The target is a helicase associated domain-containing protein from Prevotellaceae.

Target sequence: MTQSERWQMQYGQVMAFIATNHRRPSKYYAEERLLWHWLRRNIKLMSKGELPIERKEKFEALIALDEKYRRVNQFK

Starting minibinder sequence: MSREEIDKRLEEILKEAEEVENALFENTKEALEYVLEKADKLEARLQNLYNSISMENAKFYQKEFSDHFEKIQQILEKAEELLKSQ

The predicted pose of the binder on its target:
Amino acid sequence: MTQSERWQMQYGQVMAFIATNHRRPSKYYAEERLLWHWLRRNIKLMSKGELPIERKEKFEALIALDEKYRRVNQFK
Amino acid sequence: MSREEIDKRLEEILKEAEEVENALFENTKEALEYVLEKADKLEARLQNLYNSISMENAKFYQKEFSDHFEKIQQILEKAEELLKSQ
Repeated sequence: MTQSERWQMQYGQVMAFIATNHRRPSKYYAEERLLWHWLRRNIKLMSKGELPIERKEKFEALIALDEKYRRVNQFK
Repeated sequence: MSREEIDKRLEEILKEAEEVENALFENTKEALEYVLEKADKLEARLQNLYNSISMENAKFYQKEFSDHFEKIQQILEKAEELLKSQ
């Protein structure tokens, strides 16, 4: 499996997690911890301008979904 | 990549993380900035290793990778906390 294929797989796992649970993966749950670290790493790369351009649009969509549910959750 | 090689690389990362963690005791701005830089690079190495191994081995080593990521994250958080108190 290539690095790009692994990234796409992990992206899909985090997207599905957020869509199902309406929140980010948490580092405080063992089964979510690797997803949390993947997410944090990519946020850091994006903030440094180091996220590869081919990943940018997809990762921004993930962040938008996360922000959507964070806004909804603050009114519950 | 063989499990022997994966074990070797994980052990090297853990050893380096422990050395970086020990630098926290200096508790100077210079040492804390060194810790942040080195721990960030260790996190990248660990992520690159996880991305380079087979799906079967990623599943087999899931807990060990999770524990190593958590250790590096704790070092980063402690260094950031101490740096704020400078």

All structures and binding effects described here are computed estimates that await experimental confirmation.

## Round 1: E70A

E70A trims a glutamate on binder helix 3 to alanine. The starting design has no reliable placement on the target, so the glutamate's partners are unknown. The variant is predicted to bind less favorably than the running best, here the starting design. Its placement is also uncertain, leaving the loss unexplained.

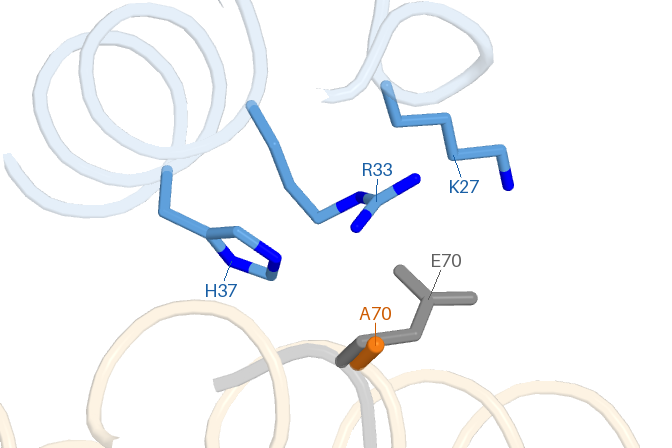
Binder substitution E70A, with the old side chain in gray, the new one in orange, and target K27, R33 and H37 in blue. Only one of the repeated predictions is pictured each time, with dashes for its possible hydrogen bonds; the text follows the consensus of the predictions, so the two can differ.

## Round 2: E43W/F65H

E43W/F65H puts tryptophan on binder helix 2 and histidine on helix 3, replacing residues with no established contacts. Predicted binding trails that of the running best. The complex remains ill-defined, and the two effects cannot be separated.

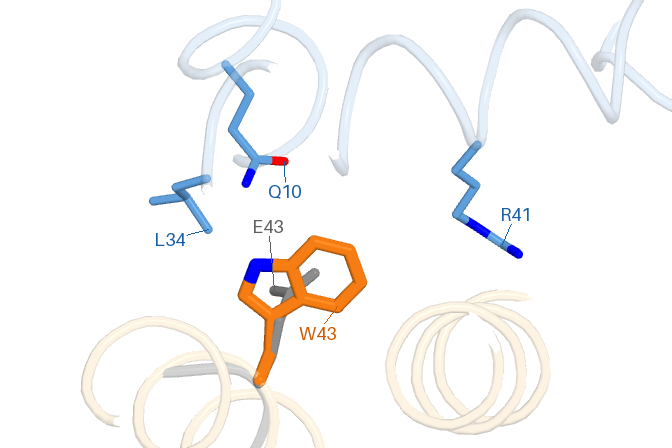
E43W with target Q10, L34 and R41, the old binder superimposed on the new pose.

## Round 3: S66K/E70N

S66K/E70N adds a positive charge to binder helix 3 and removes a negative one, at sites whose partners are unresolved. One would expect this variant to bind more weakly than the running best. The shift in charge may matter, but there is no trustworthy geometry to check that against.

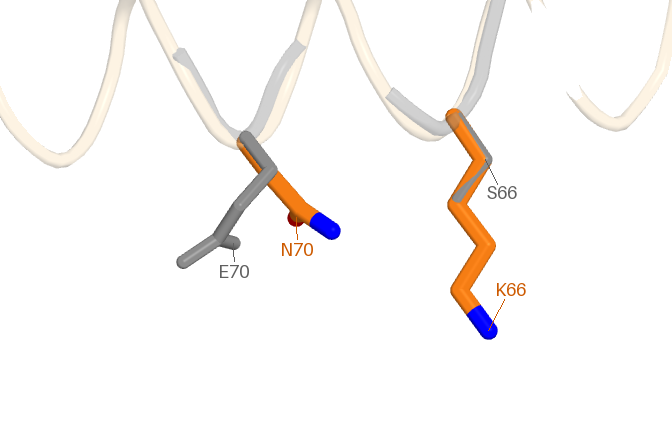
S66K/E70N, with the old binder superimposed on the new pose and no target residue near enough to draw.

## Round 4: Q62F

Q62F exchanges a polar residue on binder helix 3, again without assignable contacts, for an aromatic ring. The variant is predicted to be a weaker binder than the running best. No definite binding mode emerges to explain why.

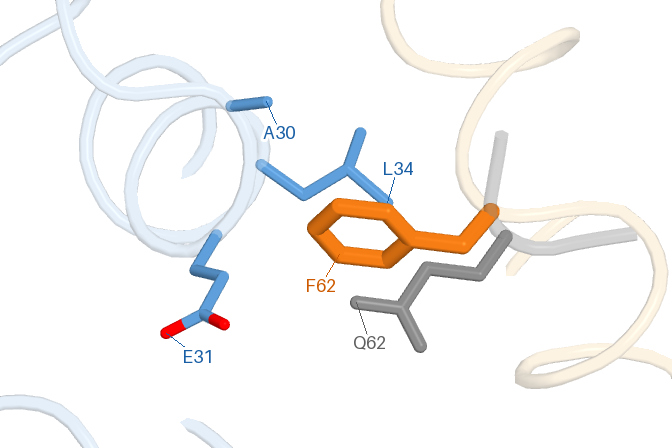
Q62F with target A30, E31 and L34.

## Round 5: N51D/L76K

N51D/L76K introduces an acid on binder helix 2 and a base on helix 3. Neither original residue can be placed against the target. The calculation flags a drop in predicted affinity relative to the running best. With the docking still uncertain, either substitution could be responsible.

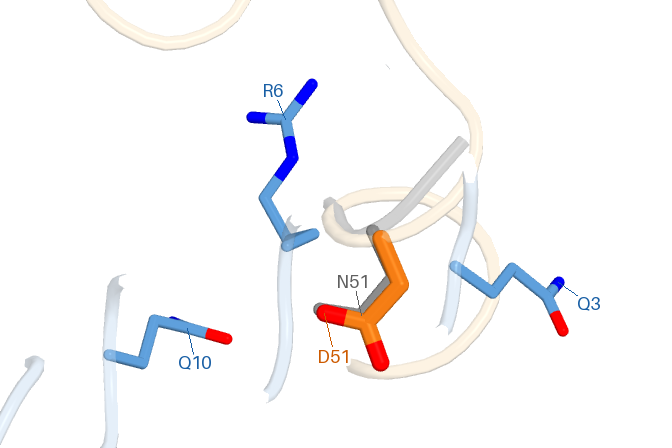
N51D with target Q3, R6 and Q10.

## Round 6: Y50I

Y50I replaces a tyrosine of unknown contacts on binder helix 2 with a smaller, branched side chain. Modelled binding is impaired relative to the running best. Losing the ring or its hydroxyl could be costly, though the structure is too uncertain to say.

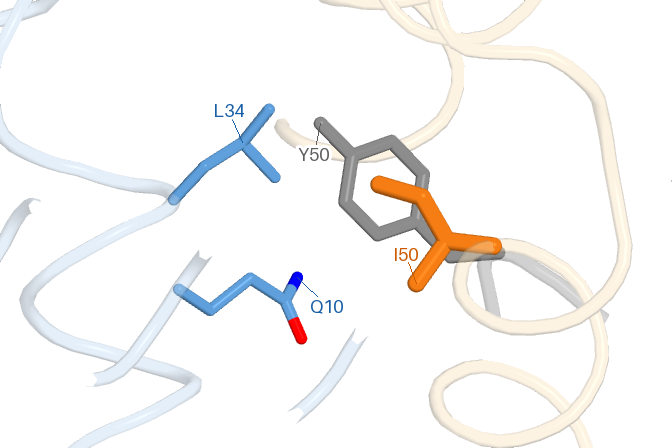
Y50I with target Q10 and L34.

## Round 7: E43D

E43D shortens an acid on binder helix 2, its partners still undefined, by one methylene. In the modelled complex, the variant binds about as favorably as the running best. It also lacks a dependable orientation. Keeping the charge may be what makes the change tolerable, and the starting design stays in place.

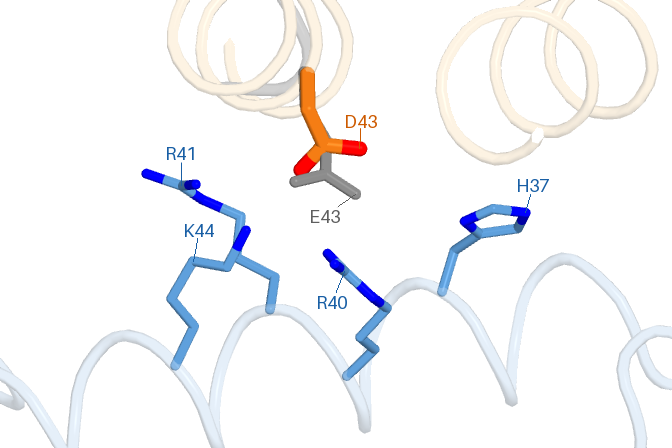
E43D with target H37, R40, R41 and K44.

## Round 8: Q47M

Q47M swaps a glutamine on binder helix 2, with no settled contacts, for a nonpolar side chain of similar length. Predicted binding surpasses that of the running best, and Q47M is carried forward.

The binder now adopts a credible pose, with its M47 resting against target W38. Methionine's flexible thioether suits an indole ring and costs less to bury than an amide, so this contact plausibly helps anchor the helix.

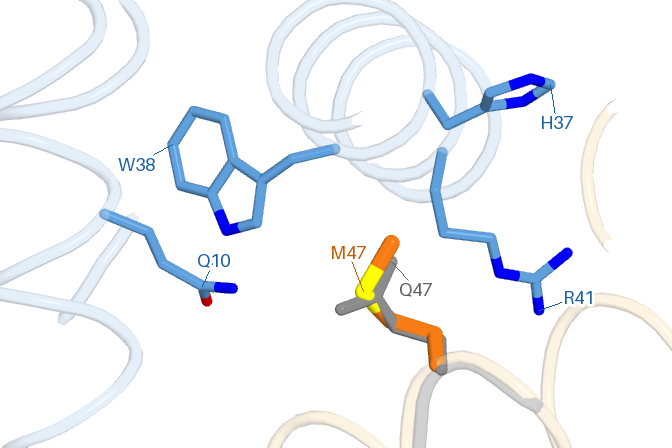
Q47M with target Q10, H37, W38 and R41.

## Round 9: L76E

L76E places an acid on binder helix 3, where leucine only grazes target R40 and K44. One would expect the variant to bind far more tightly than the running best, and L76E is kept.

Binder E76 forms salt bridges with both basic residues, while binder Q73 loses its hydrogen bond to target R40. Pairing with two positive charges apparently outweighs that loss. The lysine tried here in round 5 fits this reading, although it came with another substitution.

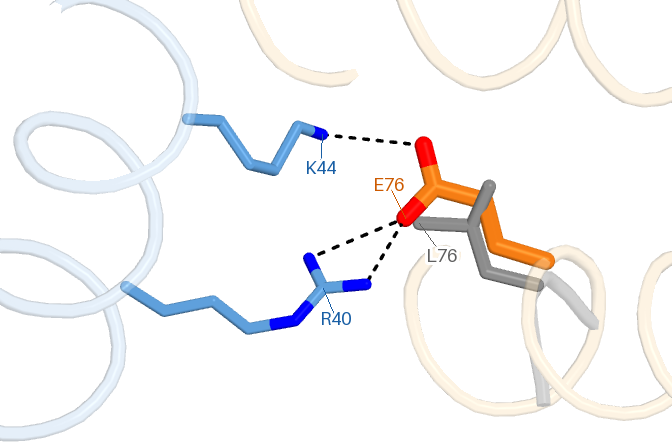
L76E with target R40 and K44.

## Round 10: Q73N

Q73N shortens an amide on binder helix 3 that lies against target W36, H37 and R40. The variant is essentially no different from the running best in computed binding, so the glutamine stays. Binder N73 still contacts target W36 and H37 and hydrogen-bonds to R40. The new bond may simply offset the packing given up against that arginine.

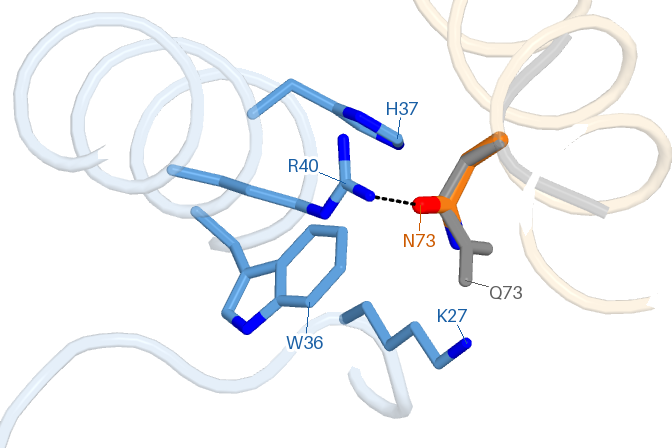
Q73N with target K27, W36, H37 and R40.

## Round 11: M55L

M55L alters a residue on binder helix 3 that touches target M1, R6 and M9. Predicted affinity rises above that of the running best, and M55L is retained.

Binder L55 keeps target R6 and M9 but loses M1, so the contacts alone do not explain the gain. Perhaps leucine, being less flexible, gives up less freedom on binding.

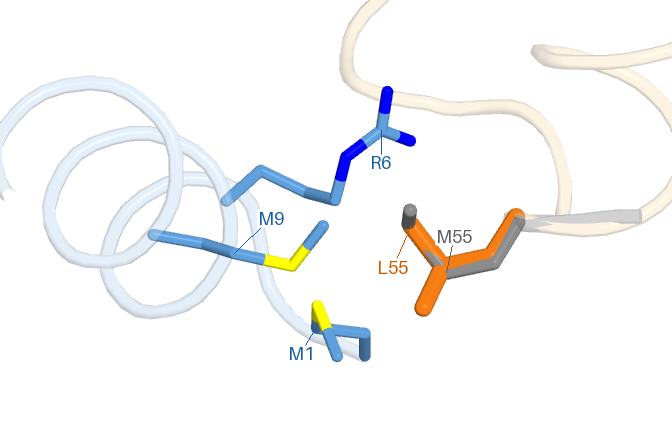
M55L with target M1, R6 and M9.

## Round 12: F69Y

F69Y adds a hydroxyl to a ring on binder helix 3 that sits against target L34 and H37. Modelled binding is severely impaired relative to the running best.

Tyrosine keeps both neighbors, but binder Q73 no longer packs against target H37. The hydroxyl may be hard to bury or may disturb the adjacent packing, though the contact changes are modest for so large a loss.

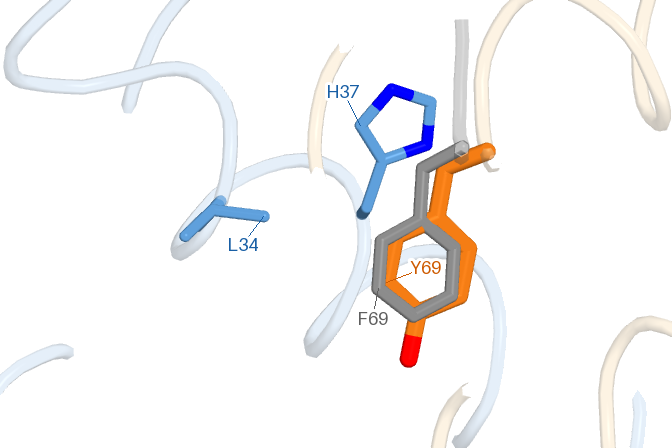
F69Y with target L34 and H37.

## Round 13: S66D

S66D puts a carboxylate on binder helix 3 where serine touches target L34. The variant is predicted to bind much less favorably than the running best.

Binder D66 packs against target R33 and forms a salt bridge with it, but leaves target L34, and binder Q73 again loses target H37. A charge is probably unwelcome beside this nonpolar patch, and a new ion pair need not repay disrupted packing. Round 3, which included a lysine here, is at least consistent with that.

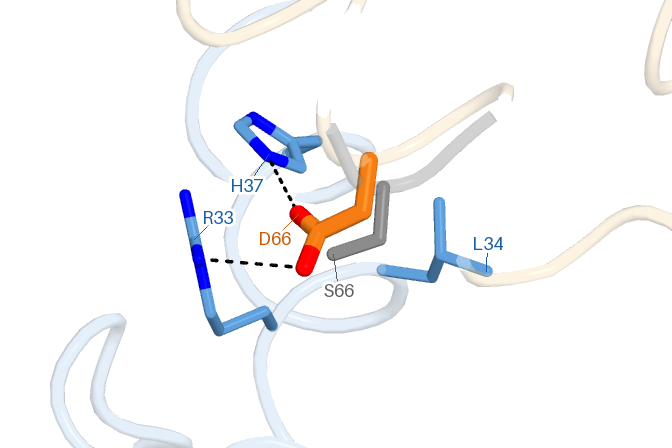
S66D with target R33, L34 and H37.

## Round 14: F69S

F69S replaces the binder ring that contacts target L34 and H37 with a small polar group. Predicted binding falls far behind that of the running best. The binder can no longer be placed reliably, suggesting that the ring's nonpolar bulk helps seat it. Together with F69Y, this points to a site that is selective for both size and polarity.

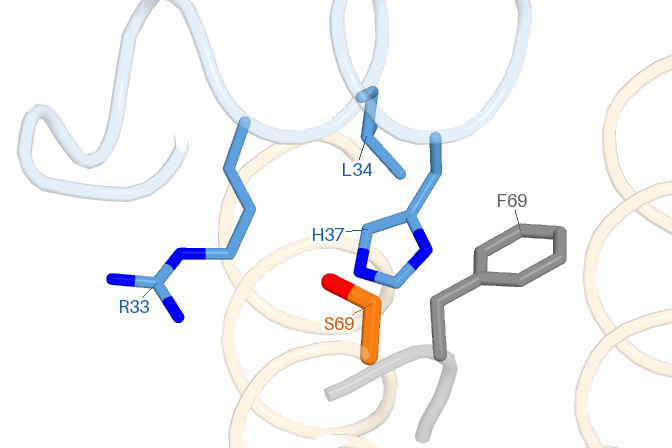
F69S with target R33, L34 and H37.

## Round 15: L55Y/A58I

L55Y/A58I enlarges two residues on binder helix 3. The leucine lies against target R6 and M9, while the alanine just brushes R6. One would expect the variant to bind far more weakly than the running best.

Binder Y55 contacts target M1 and M9 but loses R6, which binder I58 still hardly reaches. The added bulk may fit poorly around that arginine, but neither substitution is tested alone.

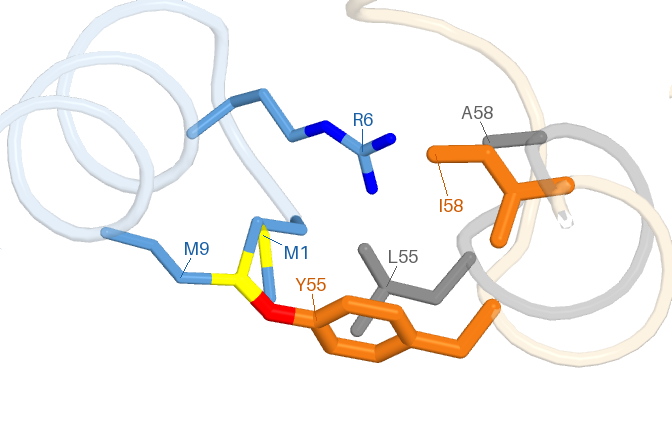
L55Y/A58I with target M1, R6 and M9.

## Round 16: N51R/Q62T

N51R/Q62T spans two binder helices. On helix 2, N51 touches target R6 and hydrogen-bonds to target Q10; on helix 3, Q62 touches target L34. The variant is predicted to be a stronger binder than the running best, and both substitutions are carried forward.

Binder R51 hydrogen-bonds to target Q3 and Q10, makes a backbone hydrogen bond with target R6, and packs along target R6, W7 and Q10. Arginine's reach and multiple donors may outweigh repulsion from nearby target R55. Binder T62 retains the contact with target L34 and could also contribute, so the gain belongs to the pair.

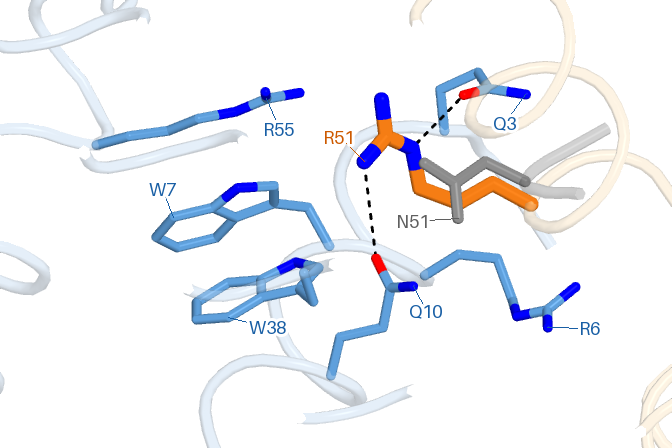
N51R with target Q3, R6, W7, Q10, W38 and R55.

## Round 17: D40E/F69V

D40E/F69V lengthens an acid on binder helix 2 that forms salt bridges with target R41, K44 and K48, and shrinks the binder residue lying against target L34 and H37. Computed affinity drops sharply from that of the running best.

The complex loses its well-defined arrangement. Given F69S, removing the ring may be enough to explain this, and the effect of D40E alone is unknown.

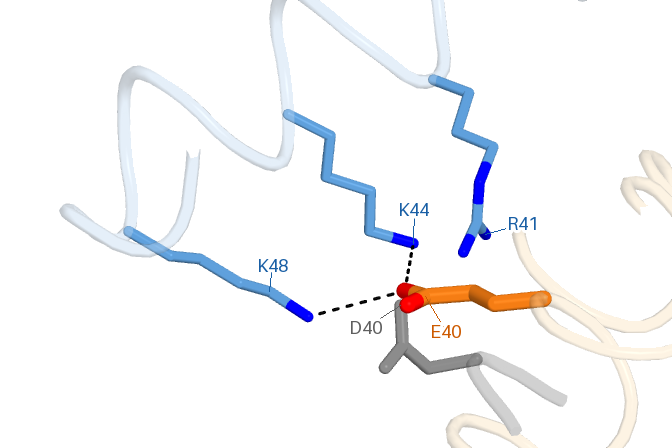
D40E with target R41, K44 and K48.

## Round 18: E70K

E70K reverses a charge on binder helix 3, where glutamate forms a salt bridge with target K27 and a hydrogen bond with target H37. Predicted binding is greatly impaired relative to the running best.

No reliable placement survives. Lysine would forfeit the ion pair and probably repel target K27. The earlier losses with E70A and S66K/E70N also fit a need for the acid, although those structures are uncertain.

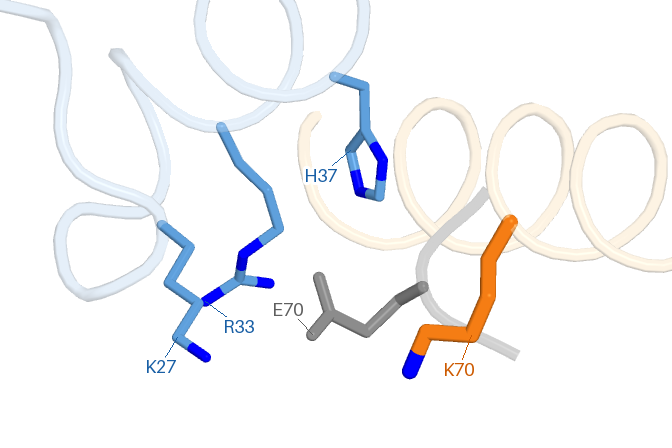
E70K with target K27, R33 and H37.

## The resulting design

The overall best carries Q47M/N51R/M55L/Q62T/L76E. It is predicted to bind far better than the starting design, through a confidently modelled interface.

Final sequence: MSREEIDKRLEEILKEAEEVENALFENTKEALEYVLEKADKLEARLMNLYRSISLENAKFYTKEFSDHFEKIQQIEEKAEELLKSQ

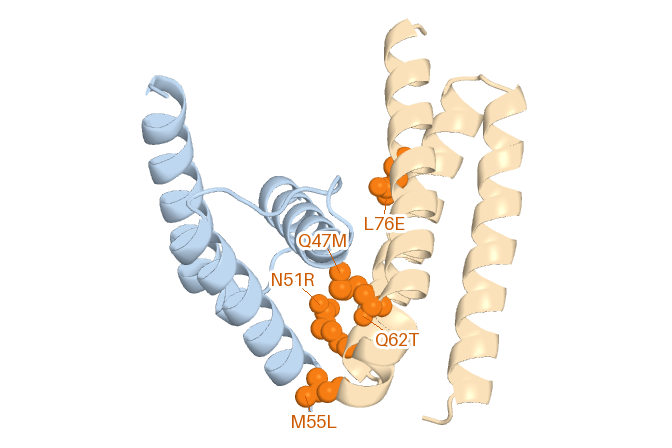
The whole final complex, with the target in pale blue, the binder in pale orange, and side chains that differ from the start as orange spheres.

## What this target wants

The predictions favor acids facing the target's basic residues. Binder D40, E43 and E76 together engage target R40, R41, K44 and K48, while binder E70 pairs with target K27. The evidence is most direct at binder positions 70 and 76.

They also favor well-fitted nonpolar side chains: binder M47 against target W38, binder L55 against target R6 and M9, and especially binder F69 against target L34 and H37. Binder Y50, T62 and S66 complete the packing around target L34. Either glutamine or asparagine serves at binder position 73, and arginine at 51, tested only alongside T62, supplies hydrogen bonds near the target's N-terminus.

On the binder, the predictions argue against removing or reversing the charge at 70, placing a charge at 66, trading Y50 for isoleucine, enlarging 55 and 58 together, and either shrinking F69 or giving it a hydroxyl.